# A nanobody against the small subunit of carbon-monoxide dehydrogenase

The target was the small subunit of a bacterial carbon-monoxide dehydrogenase. The site combined a helical surface, neighboring strands and loops, and the C-terminal tail. All structures and binding effects described here were computed, not measured.

Target sequence: MLLNCSINGIKRTLLIEPHEYLTETLRKAGFTSVKRGCDTGVCGLCTVLANGKPILSCSTLSIRCEGKFIETIEAYGEKAEKFSKFMGEEGADQCGFCSPGFTLTVIGMLKELENPTDNEILHYLNGTLCRCTGYASQLRAIKKFMESEKNNENRF

Starting nanobody: EVQLLESGGGLVQPGGSLRLSCAASGRILIGYSLAWFRQAPGKERELVSEISSGGRTKYADSVKGRFTISRDNSKNTLYLQMNSLKPEDTAVYYCNAYNRWYSPREDYWGQGTLVTVSS

Folding the sequences together gives this model.
């Protein structure tokens, strides 16, 4: 059957099996950063953005993504690498649970919120993440990334 | 290929209104910041209004309260409602789509639509 969606801004028509999960569809299409990390859906390695919101691709049927705008980390390479460096500096990248899914969640948040407060950041993250640790080191990394991006976000 | 096509420009009397549209093809712009720029004869191009991917709007001081930017992501289209037009608003208006988050960064421009405000 055919799935019509966009991936990283490009319209695509994909041949899928009826019960195929989005992780498999994206990996077959060449987006191999999207990985299945655990059987319970709590690890976040399969996280992608659908219409700007984080979702777990390993528990989402591909046919449910008809007409949706899907984003993977491949669209954000330079920004993802920059954020990953801040996460490493703060010791916030432990266990691997948070790397790709957390990065996409943070980028999606910063595209949605302008200059979020600590409470707004924690509120946004609270509904989307596995909790390997408290958020103290992750928040420090996010704030470093936000500061490094200030000169790039305002064209007025 | 990505194309941005402006429409809705024309001649209008001072105090009148126009609605500009910018239709995009070749790419879905839901994740982009969209903007209107304008360039009057002999002047530098200036940012008039911007709408983020999340829907937050910003305006140049000279158009605040008179212009309203909006987007319809389902139609892949950007709009500018221009009310209480003044002769100083006469310019070519350009549509812009910008994604600073993508690698490589993406920055697309339309060819422009002329707005003339005169008696």
């Amino acid at each position: 059957m055919l799935l019509n969606c966009s991936i990283n801004g490009i319209k695509r028509t994909l041949l899928i099996e009826p019960h195929e999960y989005l992780t498999e569809t994206l990996r077959k299409a060449g987006f191999t950063s999207v990985k299945r990390g655990c059987d319970t859906g709590v690890c976040g390695l399969c996280t992608v953005l659908a219409n700007g919101k984080p979702i777990l691709s390993c528990s989402t049927l591909s046919i449910r993504c008809e007409g949706k705008f899907i984003e993977t980390i491949e669209a954000y390479g330079e920004k993802a690498e920059k954020f990953s460096k801040f996460m490493g500096e703060e010791g916030a990248d432990q266990c691997g649970f948070c790397s790709p899914g957390f990065t996409l969640t943070v980028i999606g948040m910063l595209k949605e919120l302008e200059n979020p407060t600590d409470n707004e950041i924690l509120h946004y993250l609270n509904g989307t993440l596995c909790r390997c640790t408290g958020y103290a080191s992750q928040l420090r990394a996010i704030k470093k990334f936000m500061e490094s991006e200030k000169n790039n976000e305002n064209r007025f | 290929e990505v194309q941005l096509l402006e429409s809705g420009g024309g001649l209008v009397q001072p105090g009148g209104s126009l609605r500009l549209s910018c239709a995009a093809s070749g790419r879905i712009l839901i994740g982009y910041s969209l903007a209107w720029f304008r360039q009057a004869p002999g002047k530098e191009r200036e940012l008039v209004s911007e709408i983020s991917s999340g829907g937050r709007t910003k305006y140049a001081d000279s158009v605040k309260g008179r212009f309203t930017i909006s987007r319809d992501n389902s139609k892949n289209t950007l709009y500018l409602q221009m009310n209480s037009l003044k002769p100083e608003d006469t310019a070519v208006y350009y549509c812009n789509a910008y994604n600073r988050w993508y690698s490589p960064r993406e920055d697309y421009w339309g060819q422009g639509t002329l707005v003339t405000v005169s008696s």

Residues are numbered sequentially along each chain, without an antibody numbering scheme. At each step, a script mutated the best design so far, called the incumbent.

## CDR3 and the helical surface

In step 1, swapping R105P into the starting design boosted predicted binding. The binder's Arg105 had sat near the target's Lys79, another positive charge. Proline made no lasting contact, while the binder's Ser103 gained a hydrogen bond to the target's Gly77 backbone. Removing the repulsion may have helped the loop settle. This design became the incumbent.

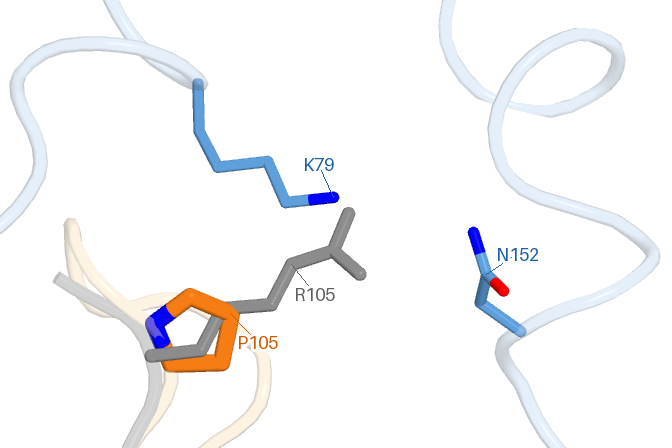
R105P near the target's Lys79 and Asn152, with the old side chain in gray, the new one in orange and target residues in blue. Only one of the repeated predictions is pictured each time, with dashes for its possible hydrogen bonds; some don't hold up in repeat predictions, and the text doesn't count them.

What I30E + G31M + W101D did in step 2 was sharply reduce predicted binding, leaving no reliable pose. In CDR1, Ile30 had rested on the target's Asn51 and Phe69, while Gly31 only grazed the surface. CDR3's Trp101 had nestled among the target's Tyr76, Lys79, Ile107, Leu110, Lys111 and Phe145. A small, charged aspartate seems ill suited to that largely hydrophobic patch, though no mutation was isolated.

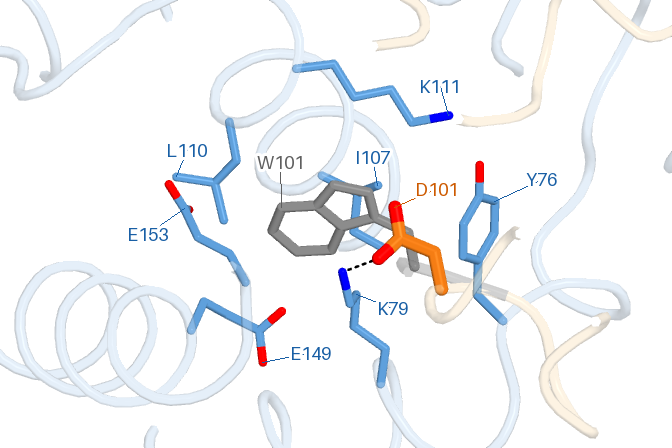
W101D among target residues including Tyr76, Ile107 and Leu110.

Predicted affinity after G31D + R100L + S103V, step 3, stood far below the incumbent's, again without a trustworthy pose. The binder's Arg100 had formed a salt bridge with the target's Glu149, and Ser103 had hydrogen-bonded to the target backbone at Ala75, Gly77 and Glu78. Leucine and valine lack polar side chains, and aspartate added charge at the barely engaged position 31. Any of these could have mattered.

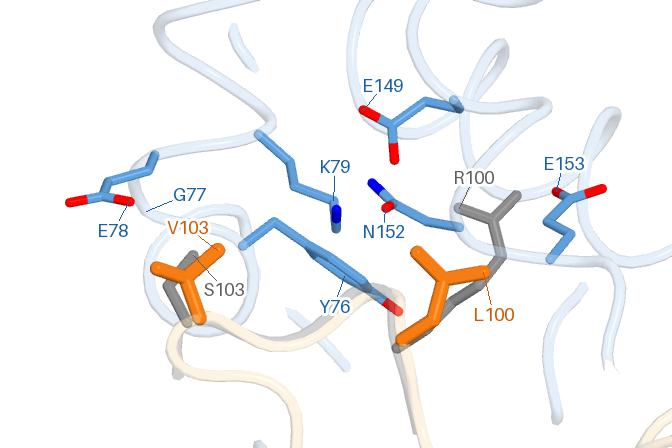
R100L + S103V beside the target's Gly77, Glu78, Glu149 and Asn152.

Step 4 tried N96E + W101I + Y102K: a probable large impairment, with no dependable pose. The binder's Asn96 had hydrogen-bonded to the target's Arg155, and Tyr102 had bonded to the target's Glu71 while lying against Ala75 and Tyr76. The new charges looked complementary on paper, but perhaps could not make up for losing the aromatic rings at 101 and 102.

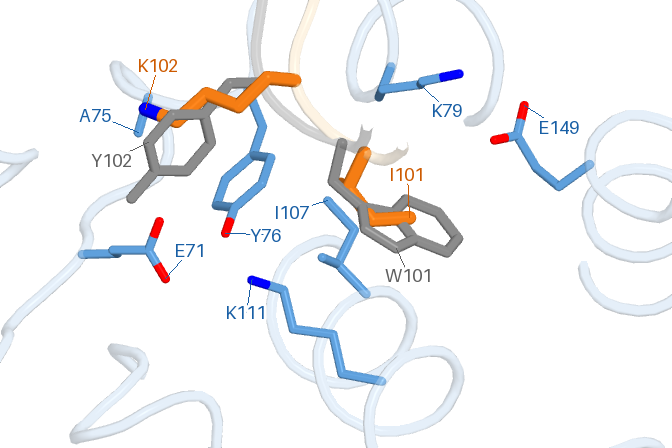
W101I + Y102K near the target's Glu71, Tyr76 and Ile107.

## CDR1, CDR2 and the target's tail

With I30L + R56P + Y59I in step 5, modelled binding came out weaker than the incumbent's. The binder's Leu30 kept the contacts with the target's Asn51 and Phe69, and Ile59 gave up only a glancing touch on the target's Phe156. Pro56 leaned on the target's Glu114 but could not reproduce arginine's hydrogen bond to the Glu112 backbone. That loss, along with loosened tail contacts elsewhere, may have contributed.

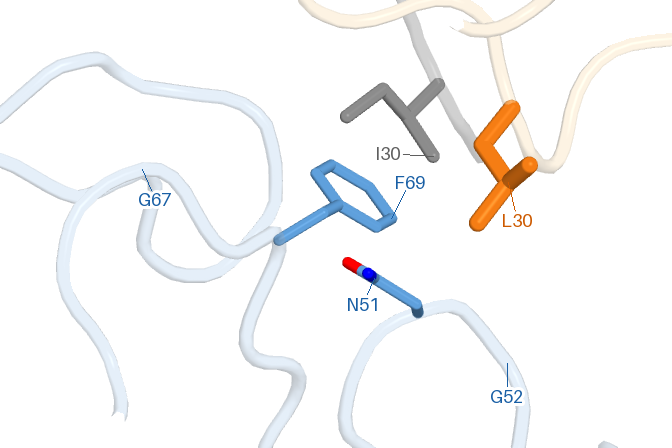
I30L beside the target's Asn51 and Phe69.

Swapped into the incumbent at step 6, I30Y + S33P + Y98D greatly boosted predicted binding. The binder's Tyr30 still lay on the target's Asn51 and Phe69. Pro33 pressed against the target's Glu153, where serine had only brushed Arg155. Asp98 replaced tyrosine's packing on Arg155 with a salt bridge.

The binder's Glu50 also gained contacts along the tail, while Arg100 lost its bridge to the target's Glu149 but escaped Lys79. A better-held tail plausibly explains the gain, although no single mutation can take the credit. All three were carried forward in the new incumbent.

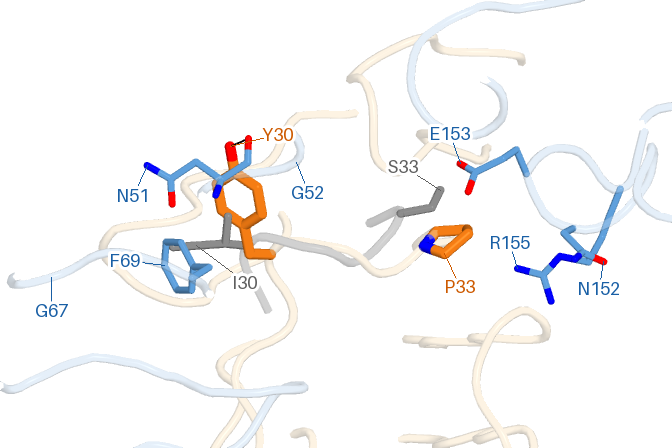
I30Y + S33P with the target's Asn51, Phe69, Glu153 and Arg155.

Step 7, E50Y, cut predicted binding steeply. The binder's Glu50 had touched the target's Asn154 and hydrogen-bonded to the backbone of Arg155 and Phe156. Tyrosine instead bonded to the target's Glu114 and lay against Arg155, while the binder's Pro33 and Ser52 lost Glu153. The bulky ring apparently disturbed the tail's seating.

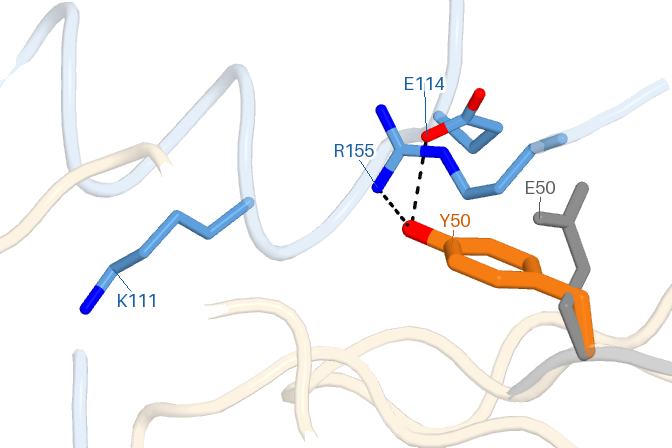
E50Y near the target's Lys111, Glu114 and Arg155, with the old binder laid onto the new pose.

After K58S + D98Q + W101Y in step 8, expected affinity fell far below the incumbent's, and no credible pose emerged. The binder's Lys58 and Asp98 had formed salt bridges with the target's Glu114 and Arg155, respectively, and both replacements were neutral. Tyrosine also offered the helical patch less surface than tryptophan. These effects could not be separated.

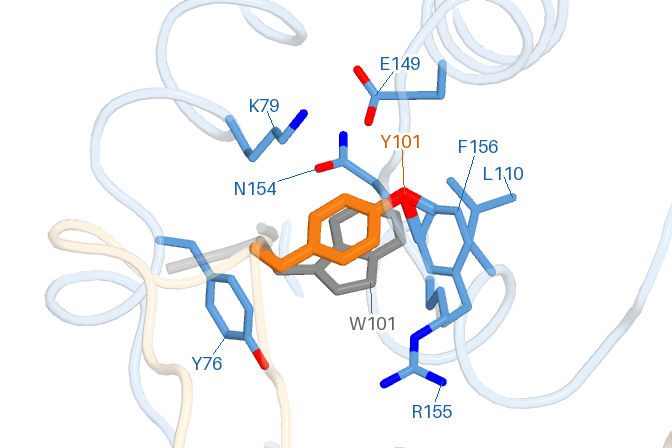
W101Y with target residues including Tyr76, Leu110 and Glu149.

Step 9 was I28A: a probable major setback. The binder's Ile28 had packed against the target's Ser6, Gly9 and Phe69, with a backbone-to-backbone hydrogen bond to Gly9. Alanine held none of these, and distant tail contacts slipped too. The larger side chain probably braced this edge of the interface.

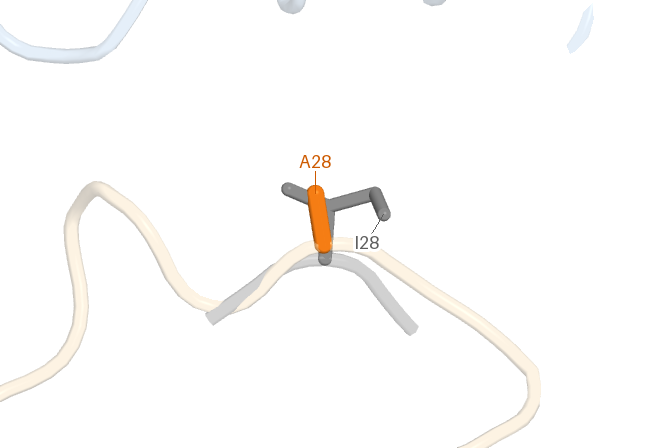
I28A, with the old binder laid onto the new pose and no target residue close enough to draw.

With S53N in step 10, computed binding came out much weaker than the incumbent's. The binder's Ser53 had hydrogen-bonded to the target's Glu153 through both backbone and side chain. Asparagine merely skimmed the target's Gly52 and Lys111, and the binder's Pro33 and Glu50 lost tail contacts. Serine's short reach seems to have mattered as much as its polarity.

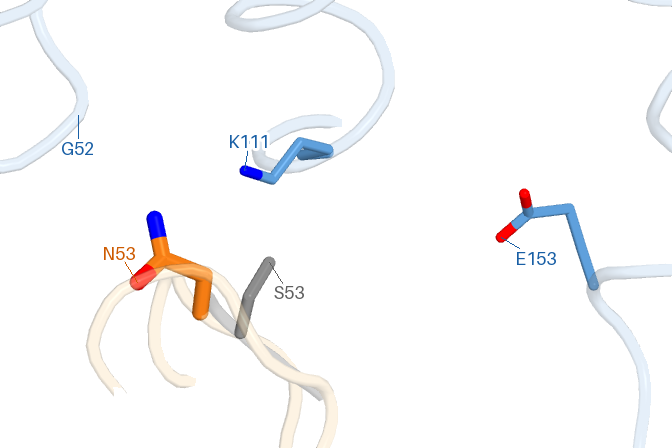
S53N near the target's Gly52, Lys111 and Glu153.

## CDR3 and CDR2 across the site

Introduced in step 11, R56W + R100T + Y102R severely impaired predicted binding and yielded no convincing pose. The binder's Arg56 had paired with the target's Glu114 and bonded to the backbone of Lys111 and Glu112. Arg100 had lain along the target's Asn152 and Arg155, and Tyr102 had both packed on and bonded to Glu71. Each replacement changed shape and charge, so the cause remained open.

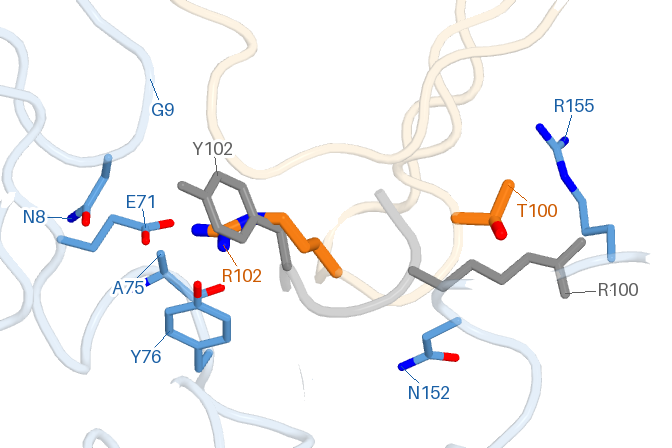
Y102R + R100T near the target's Glu71, Tyr76, Asn152 and Arg155, with the variant laid onto the earlier design's pose.

What R100E did in step 12 was lower predicted binding drastically. The binder's Arg100 had been close to the target's positive Arg155, so charge reversal might have seemed attractive. Yet glutamate made no salt bridge there and only grazed the target's Lys79, while Pro33 and Glu50 on the binder lost tail contacts. Arginine's packing may have outweighed its repulsion.

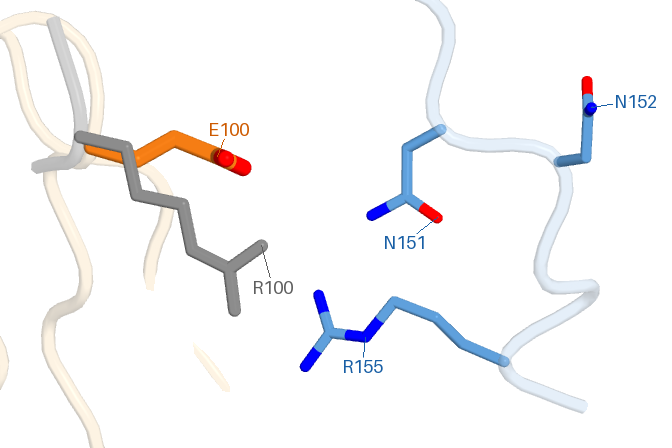
R100E beside the target's Asn151, Asn152 and Arg155.

Modelled affinity after Y30D + R100Q + S103A, step 13, stood far below the incumbent's, with no reliable pose. The mutations removed the binder's ring on the target's Phe69, its arginine along the tail and its hydroxyl beside Gly77 and Glu78. All were plausible costs, but none was isolated.

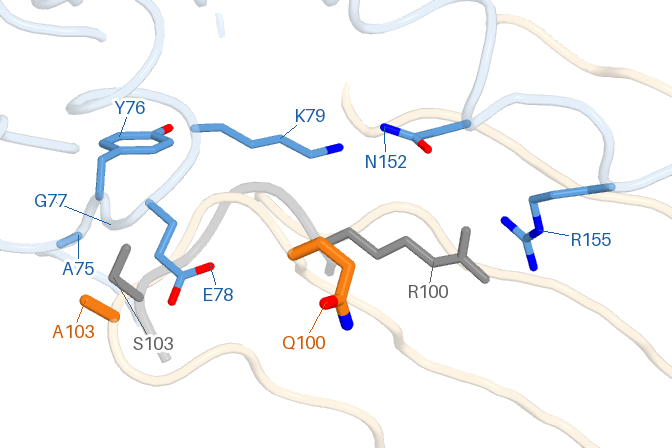
S103A + R100Q near the target's Gly77, Glu78, Asn152 and Arg155.

Step 14 tested E50F: a probable impairment, though milder than with tyrosine. The ring contacted the target's Glu114, Arg155 and Phe156 but could not make glutamate's hydrogen bonds to the tail backbone. The binder's Ser52 and Ser53 found new backbone partners in the target's Glu112 and Lys111, apparently without compensating. Both aromatics thus pointed to the value of glutamate's bonds.

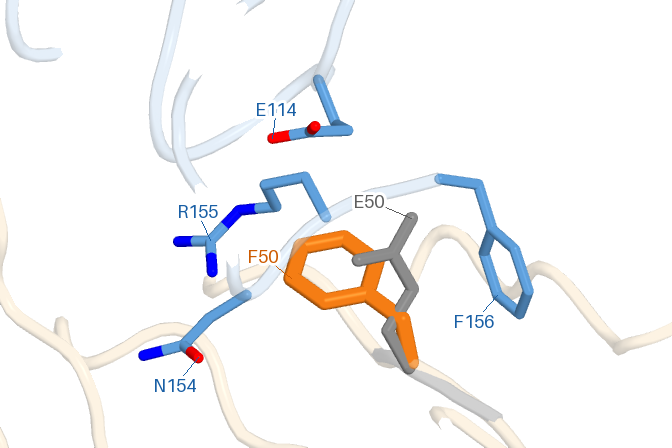
E50F near the target's Glu114, Asn154, Arg155 and Phe156, with the old binder laid onto the new pose.

With S103Y in step 15, predicted binding came out weaker than the incumbent's. The binder's Tyr103 still touched the target's Glu78 but lost serine's hydrogen bonds to the backbone of Ala75, Gly77 and Glu78. The ring was probably too large to let CDR3 approach as closely.

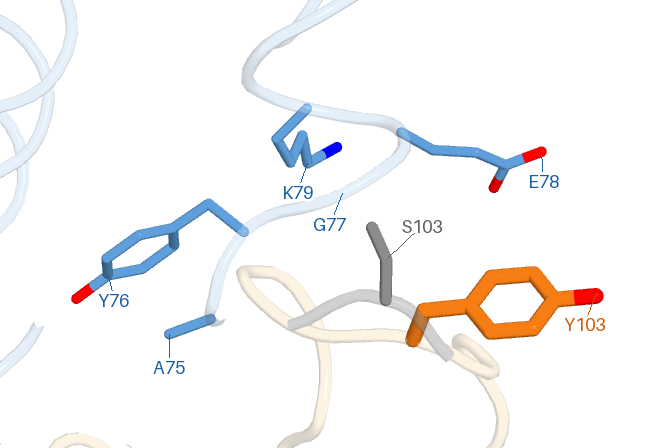
S103Y beside the target's Ala75, Gly77 and Glu78.

## The whole interface

The best design was the one from step 6, carrying I30Y + S33P + Y98D + R105P. It had a confidently modelled interface and was predicted to bind far better than the start.

Final nanobody: EVQLLESGGGLVQPGGSLRLSCAASGRILYGYPLAWFRQAPGKERELVSEISSGGRTKYADSVKGRFTISRDNSKNTLYLQMNSLKPEDTAVYYCNADNRWYSPPEDYWGQGTLVTVSS

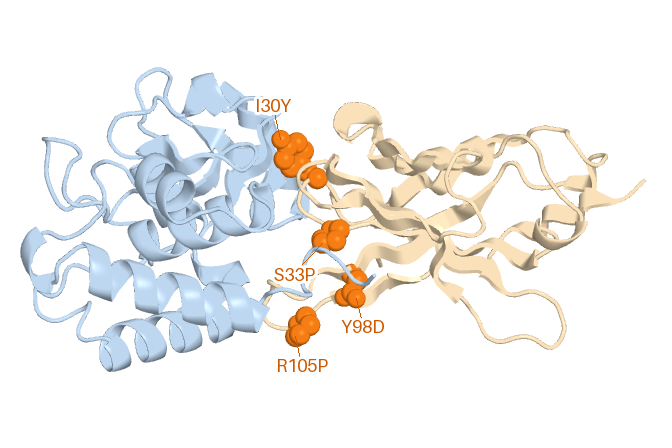
The final complex, with the target in pale blue, the binder in pale orange and the side chains that differ from the start as orange spheres.

The predictions favored a binder that held the target's strands, helices and tail together. On the strands, that meant a substantial hydrophobic side chain at binder position 28, with Tyr30 alongside on the target's Phe69. On the helices, it meant the binder's Trp101 and Tyr102, a small polar Ser103, and proline in place of a positive charge at 105.

At the tail, the predictions favored the binder's Glu50 for backbone hydrogen bonds, Ser53 and Pro33 against the target's Glu153, and Asp98 and Arg100 beside its Arg155. The binder's Arg56 and Lys58 complemented the target's nearby Glu114. Support for positions 30, 33, 56, 58, 98, 101 and 102 came only from combined mutations and modelled contacts.

The single mutations gave the clearest computed warnings: avoid alanine at 28, aromatic rings at 50, asparagine at 53, charge reversal at 100 and a bulky ring at 103.